Substitutions in a minibinder against a Bacillota hydrolase

Target, a hydrolase from Bacillota: MVQSIIFDMDGTLFQTDKILELSLDDTFNHLRSLNKWDTVTPIDKYREMMGVPLPKVWEALLPNYSNEIREQTDAYFLERLIENIKSGKGALYPNVKEVFSYLIENNYSIYIASNGLTEYLKAIVSYYNLDQWVTETFSIQDIQTLDKGDLVKAIIKKYDIKKATVVGDRLSDIKAAKDNDLIAIGCNFDFAQEDELAQADLVIDNLMELKTVLAKMENSFQ

Starting binder, 65 residues: MKFTEEDRKKLEAYIKDSPMLRDVYKEVVENGKTPLSKEALNRAILHFGIFNEEAFDLLGKAQKQ

This is the structural model for those sequences.
């Protein structure tokens, strides 16, 4: 029986935090070039707001600016985010490709399910050549709801998946697994929250641990 | 999955008075629209999908009410 692993992208495979700060600096360099900003990039204030929706970040960082300037800034930031990925300024978490190779050699199929836009995900997949291992990358854009559980359900249906494990760092991944009666492996990485991970079936501190965890699960079902 | 009054208060704290998120709030919270317009969907994904998973989860719960 072929088993499937469904991975999240951001905070599980891709170190999203690194690319966000670089893109912030690009954005403020752009504002400086337009004479709309004249000091250093407010990186410390940005860091205090990690997890705050991006429009609220612009309201806080650019409080005395028009909504038009904030919208232009938002658009430029998002453009820089994608471009920095395409130029190789991001990073995968350690051992992603080694773990992927192990999974393929042991007859697992690999999928990605993400809340990111298709263009964003394609930039990551293309730069790191992840489609050598990943059967298909799915964006929440591929379905009509905003529920990652429905995205996982769509993957299961498309590929007639009988047995799968969801691997992710946040509650949306854990709930997506539970909603589909799948095993949830939580990643205790950069964005993880202890109370969310407590809801997973298992928690790992690095991706290499998947080799051991999955081997044990395979033997337990015999 | 139940969208509670506590969930609504959390979601409103993230989006209600933000000009860039007004269409998202209207379609999801006020009108319960499924599917969203292309514009509201793109804004929801761009601003929450990888930046604030809690708020995105709450949007999904609200939409399914």
């Amino acid at each position: 029986m072929v088993q499937s692993i469904i991975f999240d992208m951001d905070g599980t495979l891709f170190q999203t935090d690194k690319i966000l700060e670089l893109s912030l600096d690009d954005t403020f360099n752009h504002l400086r070039s337009l004479n709309k900003w004249d000091t250093v990039t407010p990186i410390d204030k940005y860091r205090e707001m990690m997890g705050v929706p991006l429009p609220k970040v612009w309201e806080a960082l650019l409080p005395n600016y028009s909504n038009e300037i904030r919208e232009q800034t938002d658009a430029y930031f998002l453009e820089r985010l994608i471009e920095n990925i395409k130029s190789g300024k991001g990073a995968l978490y350690p051992n992603v490709k080694e773990v992927f190779s192990y999974l393929i050699e042991n007859n697992y199929s690999i999928y990605i399910a993400s809340n990111g836009l298709t263009e964003y995900l394609k930039a990551i997949v293309s730069y790191y050549n992840l489609d050598q291992w990943v059967t298909e990358t799915f964006s929440i854009q591929d379905i009509q709801t905003l529920d990652k559980g429905d995205l996982v359900k769509a993957i299961i249906k498309k590929y007639d998946i009988k047995k799968a494990t969801v691997v992710g760092d946040r509650l949306s991944d854990i709930k997506a697994a539970k909603d589909n009666d799948l095993i949830a492996i939580g990643c205790n990485f950069d964005f993880a929250q202890e109370d969310e991970l407590a809801q997973a079936d298992l928690v790992i501190d690095n991706l290499m641990e998947l080799k051991t965890v999955l081997a044990k699960m395979e033997n337990s079902f015999q | 999955m139940k969208f509670t009054e506590e969930d609504r208060k959390k979601l409103e704290a993230y989006i209600k008075d933000s000009p860039m998120l007004r269409d998202v709030y209207k379609e999801v919270v006020e009108n319960g629209k499924t599917p969203l317009s292309k514009e509201a969907l793109n804004r929801a994904i761009l601003h929450f999908g990888i930046f604030n998973e809690e708020a995105f989860d709450l949007l999904g719960k609200a939409q399914k009410q």

The binder's first two helices meet the target around Pro53 and Pro55. Its third helix reaches target Leu117, Ile140 and Gln141, and several of its nonpolar side chains surround Leu146 on a target loop. Target Asp8, Asp147, Asp150 and Arg170 add charge to the site. Nothing here has been measured in a laboratory: all structures and effects on binding are computed.

1. Q: What does Ile45Val, in the binder's third helix, do to the starting design?

A: It is predicted to be neutral. Valine is a carbon shorter than isoleucine but still reaches target Gly116, Leu117, Ile140 and Gln141. Binder Leu36 gains a backbone hydrogen bond with target Gln144, while binder Leu46 leaves target Leu117, and these shifts may cancel. The starting design remains the running best.

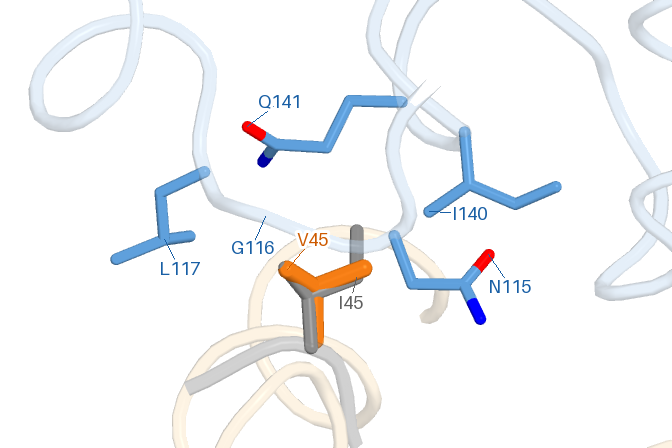
Ile45Val beside target Gly116, Leu117, Ile140 and Gln141, with the old side chain in gray, the new one in orange and target residues in blue. Here and below, any dashes link polar atoms that lie close in one sampled model; only those that persist from model to model count as bonds in the text.

2. Q: How does the variant Leu41Ile, in the same helix, fare?

A: Predicted binding is improved. Leucine only grazes target Leu146, whereas isoleucine rests against Ile140, Gln141, Gln144 and Leu146. Branching closer to the backbone probably puts the same nonpolar bulk where this surface can use it. Binder Leu36 also gains its backbone bond with target Gln144, although binder His47 loses a hydrogen bond to target Asp74. This variant becomes the running best.

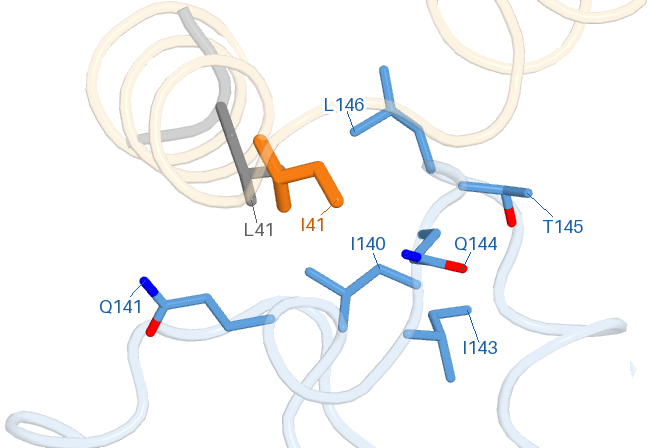
Leu41Ile with target Ile140, Gln141, Gln144 and Leu146.

3. Q: What follows from Leu59Lys in the fourth helix?

A: It is expected to hurt severely. Leucine lies against target Leu146, but the lysine variant cannot be placed reliably on the target, so its contacts are unknown. A charged side chain is plausibly a poor fit among the nonpolar groups around Leu146. Leucine stays.

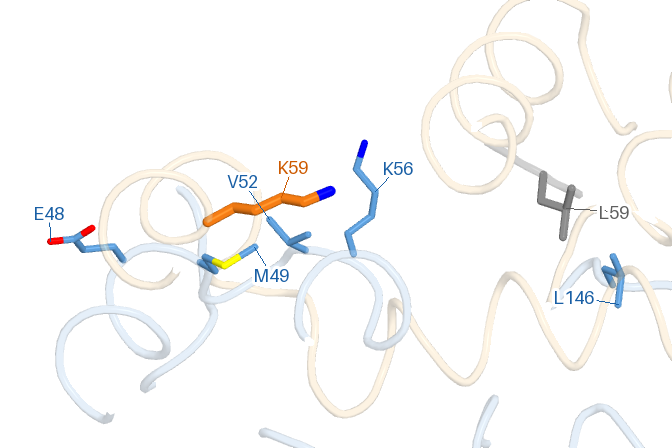
Leu59Lys laid onto the earlier design's pose, with target Glu48, Met49, Val52, Lys56 and Leu146.

4. Q: What is the effect of Leu21Gln in the second helix?

A: Predicted binding is reduced. Leucine spans target Pro53, Pro55 and Lys56, while glutamine keeps only Pro55. Proline rings offer a hydrocarbon surface, which probably gives a polar amide little in return for the water it must shed. The substitution is dropped.

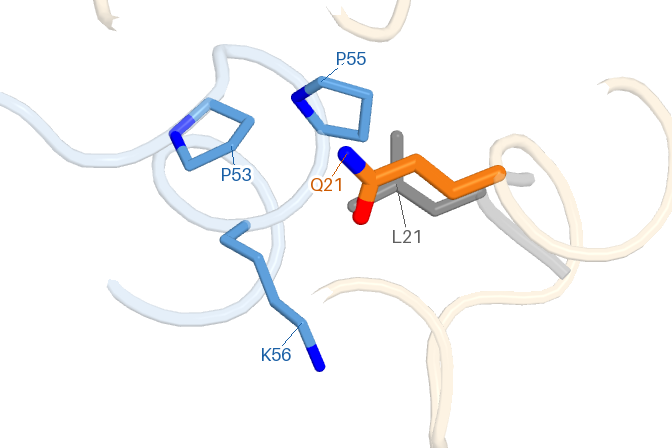
Leu21Gln with target Pro53, Pro55 and Lys56.

5. Q: Phe56Tyr adds a hydroxyl to a ring in the fourth helix. What happens?

A: The substitution is predicted to be strongly deleterious. Phenylalanine sits among target Asn115, Ile140 and Leu146, and tyrosine loses Ile140. That is a small change for so large a penalty, suggesting that the hydroxyl lacks room or a hydrogen-bond partner. The running best keeps phenylalanine.

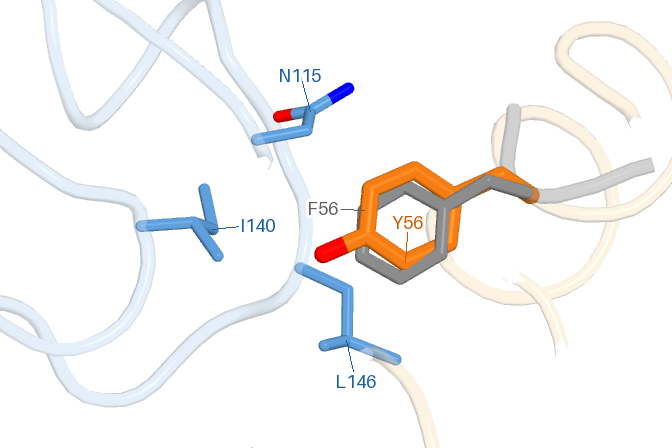
Phe56Tyr among target Asn115, Ile140 and Leu146.

6. Q: What comes of pairing His47Tyr, in the third helix, with Asn52Ser, in the following loop?

A: Together they are expected to help. Tyrosine keeps histidine's contact with target Pro55 and adds a hydrogen bond with Leu54, made between the backbones and not through its hydroxyl. Serine preserves asparagine's hydrogen bond to the backbone of target Gly51 and still touches Val52 and Pro53. Elsewhere, binder Val28, Phe48 and Ile50 reach target Leu146, Pro53 and Asp10, respectively. The segment may seat more closely, but neither substitution can be credited alone. Both join Leu41Ile in the running best.

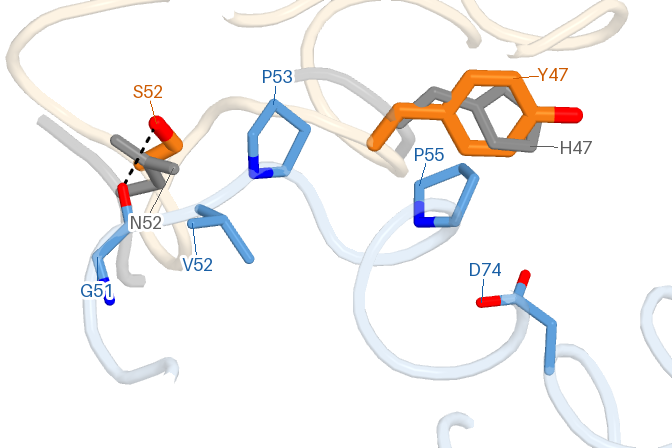
His47Tyr and Asn52Ser with target Gly51, Val52, Pro53, Pro55 and Asp74.

7. Q: How does Leu59Phe compare with the running best?

A: It is predicted to be deleterious. Although larger, the ring scarcely reaches target Leu146, against which leucine fits closely. Taken with the lysine result, this suggests that the position needs a suitable shape as well as nonpolar character. Leucine is retained.

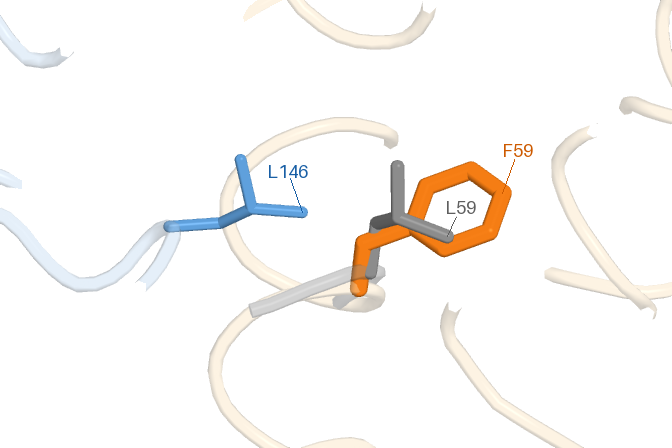
Leu59Phe with target Leu146.

8. Q: What does Pro35Asn do in the loop before the third helix?

A: It reduces predicted binding. Proline leans on target Gln144, which asparagine only brushes, and farther away binder Ser18 loses its hydrogen bond to target Glu59. Proline restricts the backbone, so it may also hold this loop in a useful shape. The variant is set aside.

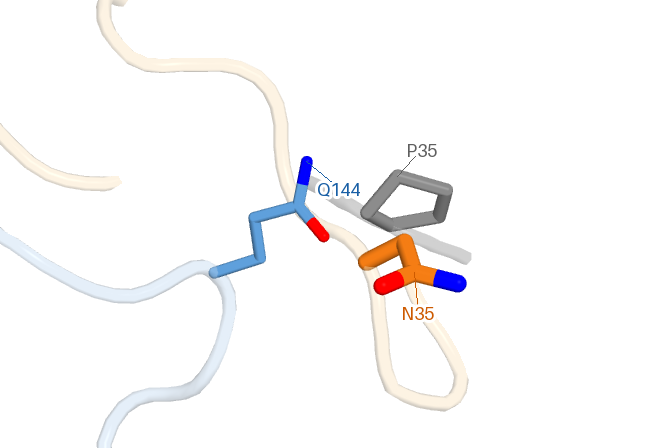
Pro35Asn with target Gln144.

9. Q: What is the result of Leu21Phe together with Glu53Tyr, in the fourth helix?

A: Predicted binding is greatly reduced. Phenylalanine keeps leucine's contacts with target Pro53, Pro55 and Lys56. Tyrosine stays against target Arg170, removes a negative charge near Asp8 and Asp173, and hydrogen-bonds to the backbone of Asp10. These changes look harmless or favorable, so apart from binder Phe56 losing target Ile140, the contacts do not explain the result. Either ring could be too bulky, and neither is kept.

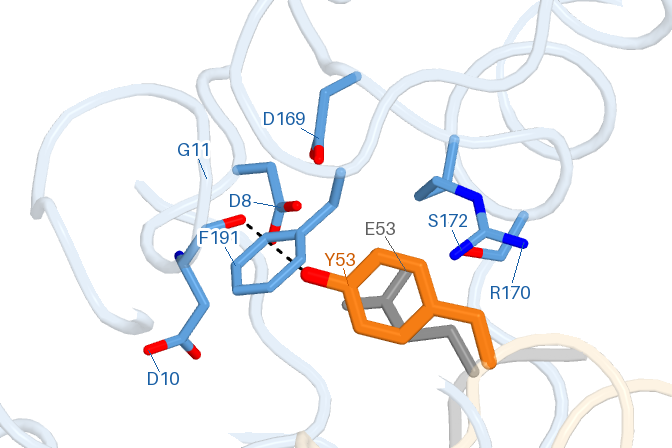
Glu53Tyr with target Asp8, Asp10, Arg170 and Ser172.

10. Q: How does the binder respond to Asp17Pro, in the loop between its first two helices?

A: Predicted binding is essentially unchanged. Aspartate only skims target Glu59, and proline does little more with Lys56 and Glu59, so this position seems peripheral. Binder Met20 gains target Arg70 and Asp74 as binder Leu21 loses target Pro53 and Lys56, perhaps an even trade. The running best keeps aspartate.

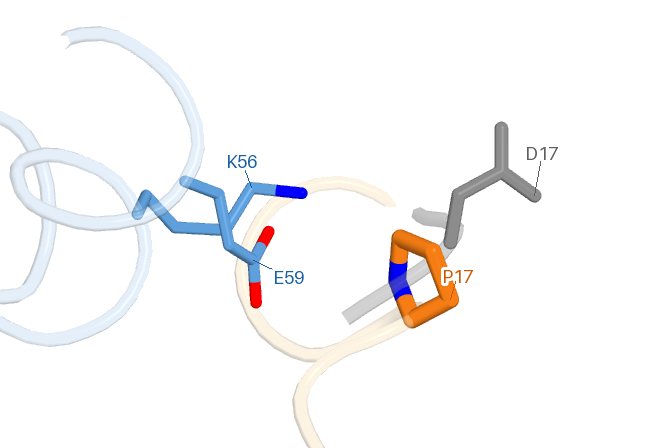
Asp17Pro with target Lys56 and Glu59.

11. Q: What happens with Ile50Gln, in the loop after the third helix, plus Ala55Phe, in the fourth?

A: The pair is expected to hurt. Isoleucine touches target Asp10 and Tyr120; glutamine keeps Tyr120, trades Asp10 for Gly116 and hydrogen-bonds to the backbone of Leu117. Phenylalanine settles on target Pro53, which alanine hardly reaches. However, binder Lys16 and Tyr47 lose their backbone hydrogen bonds to target Lys56 and Leu54. The local gains may come at the expense of the wider fit, though the cost cannot be assigned to one substitution. Neither is carried forward.

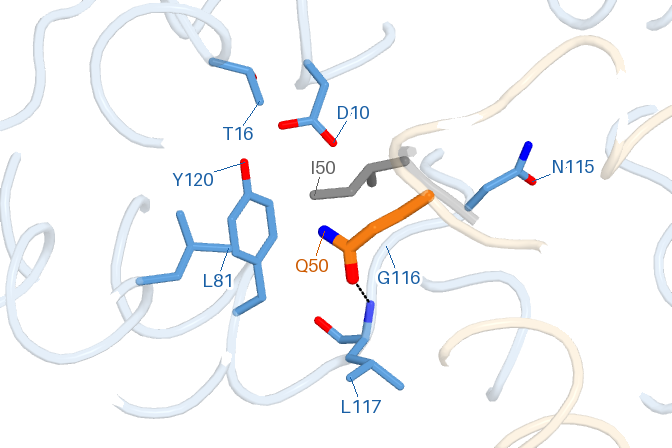
Ile50Gln with target Asp10, Gly116, Leu117 and Tyr120.

12. Q: How does a variant with both Asp17His and Tyr47Val fare?

A: It is predicted to be highly deleterious. No dependable arrangement of the complex emerges, so there are no new contacts to compare. Binder Tyr47 lies on target Pro55, while position 17 is peripheral and tolerates proline. Losing the ring is therefore the likelier cause, although this variant does not isolate it. The running best stands.

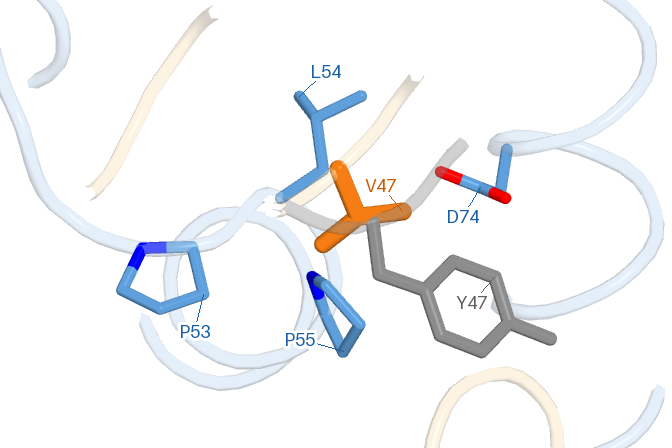
Tyr47Val with target Pro53, Leu54, Pro55 and Asp74.

13. Q: What does Lys61Gln do near the end of the fourth helix?

A: It is expected to make no real difference. Both side chains have only glancing contact with target Lys175, which may be why removing the positive charge matters little. Binder Tyr47 loses its backbone bond with target Leu54 without a net penalty, a warning against resting an explanation on that bond alone. Lysine stays.

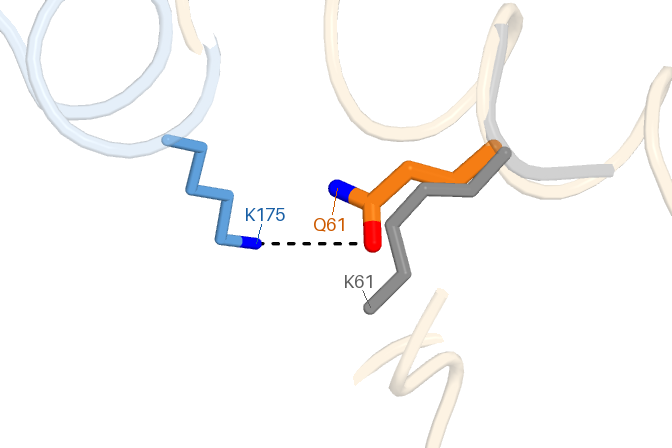
Lys61Gln with target Lys175.

14. Q: What is the effect of Ser52Asp, just before the fourth helix?

A: Predicted binding is sharply reduced. Aspartate touches target Gly51, Val52 and Pro53 but loses serine's hydrogen bond to the Gly51 backbone. Serine and the original asparagine can both donate a hydrogen bond, whereas charged aspartate cannot, so it probably leaves a carboxylate facing a carbonyl oxygen. Binder Phe48 also slips off target Pro53. Serine is retained.

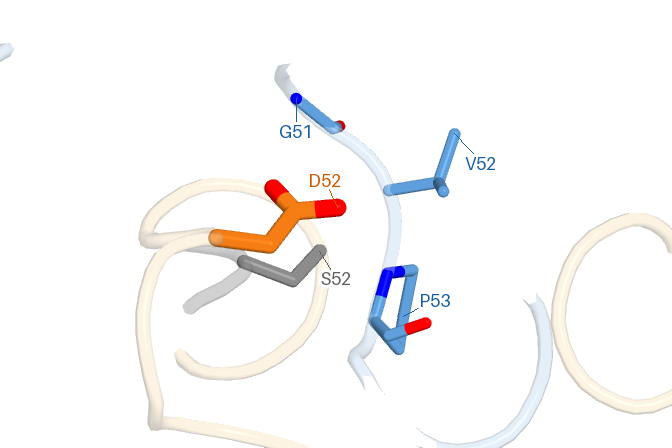
Ser52Asp with target Gly51, Val52 and Pro53.

15. Q: What follows from Leu21Tyr in the second helix?

A: It is expected to hurt badly. Tyrosine keeps target Pro53 and Pro55 but loses Lys56. Since glutamine and the variant containing phenylalanine here also fare poorly, this spot seems to prefer a moderately sized aliphatic side chain to a polar or aromatic one. The running best keeps leucine.

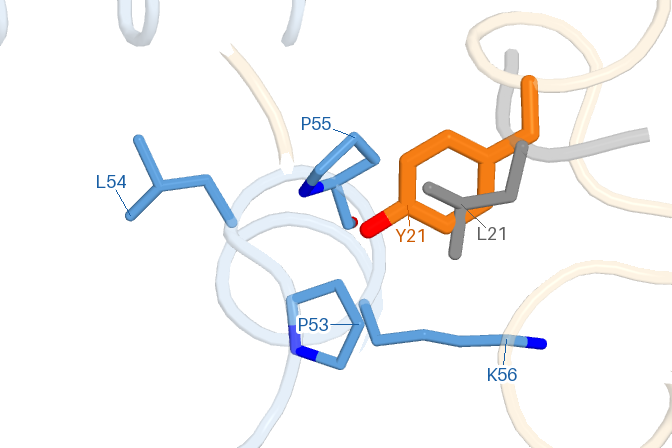
Leu21Tyr with target Pro53, Leu54, Pro55 and Lys56.

16. Q: What does Ile45Val do when made in the current running best?

A: Here it is predicted to be beneficial. Isoleucine touches target Gly116, Leu117, Ile140 and Gln141, and valine keeps only Leu117, so its own contacts do not explain the gain. However, binder Ile41 regains target Gln141 and binder Leu36 reaches target Thr145, suggesting that the smaller residue lets its neighbors settle. The same substitution is neutral in the starting design, so its value depends on the other substitutions present. This variant becomes the running best.

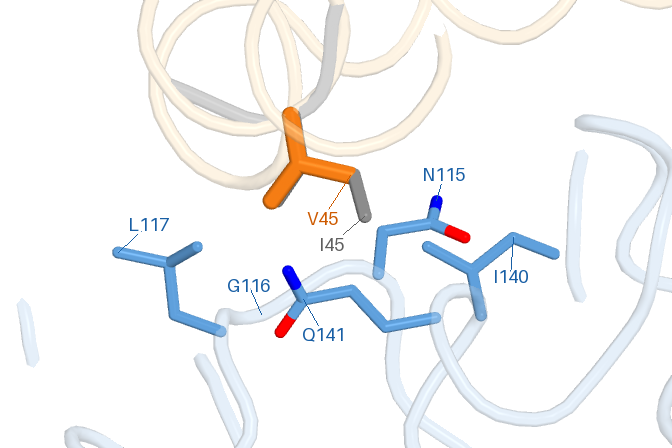
Ile45Val with target Asn115, Gly116, Leu117, Ile140 and Gln141.

The best design overall carries Leu41Ile, Ile45Val, His47Tyr and Asn52Ser. Its predicted binding is far better than that of the starting design, and its interface is modelled with confidence.

Final binder: MKFTEEDRKKLEAYIKDSPMLRDVYKEVVENGKTPLSKEAINRAVLYFGIFSEEAFDLLGKAQKQ

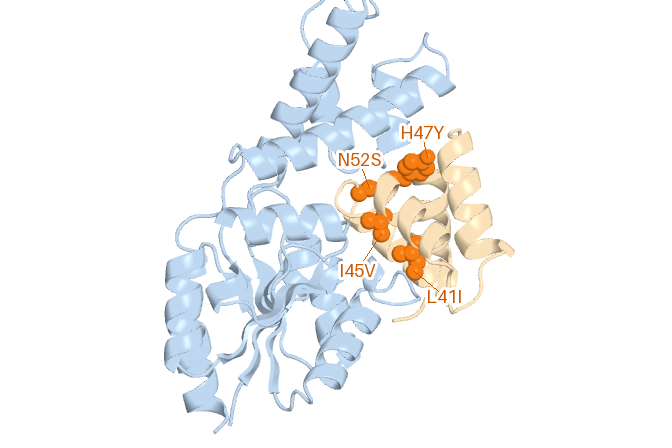
The whole final complex, with the target in pale blue, the binder in pale orange and the side chains that differ from the start as orange spheres.

The predictions favor closely fitted nonpolar side chains around target Ile140 and Leu146: isoleucine at binder position 41, phenylalanine at 56 and leucine at 59, with proline at 35 against target Gln144. Valine at binder position 45, beside target Leu117, is favored once the other retained substitutions are present. Along target Gly51 to Lys56, the predictions favor leucine at binder position 21, a ring at 47 and a neutral hydrogen-bond donor at 52, with tyrosine and serine supported as a pair.

They disfavor lysine or phenylalanine at binder position 59, a hydroxyl on the ring at 56, polar or aromatic residues at 21, a negative charge at 52, asparagine at 35, and glutamine at 50 combined with phenylalanine at 55. Binder positions 17 and 61 lie at the edge of the interface, where the single substitutions tried leave predicted binding about the same.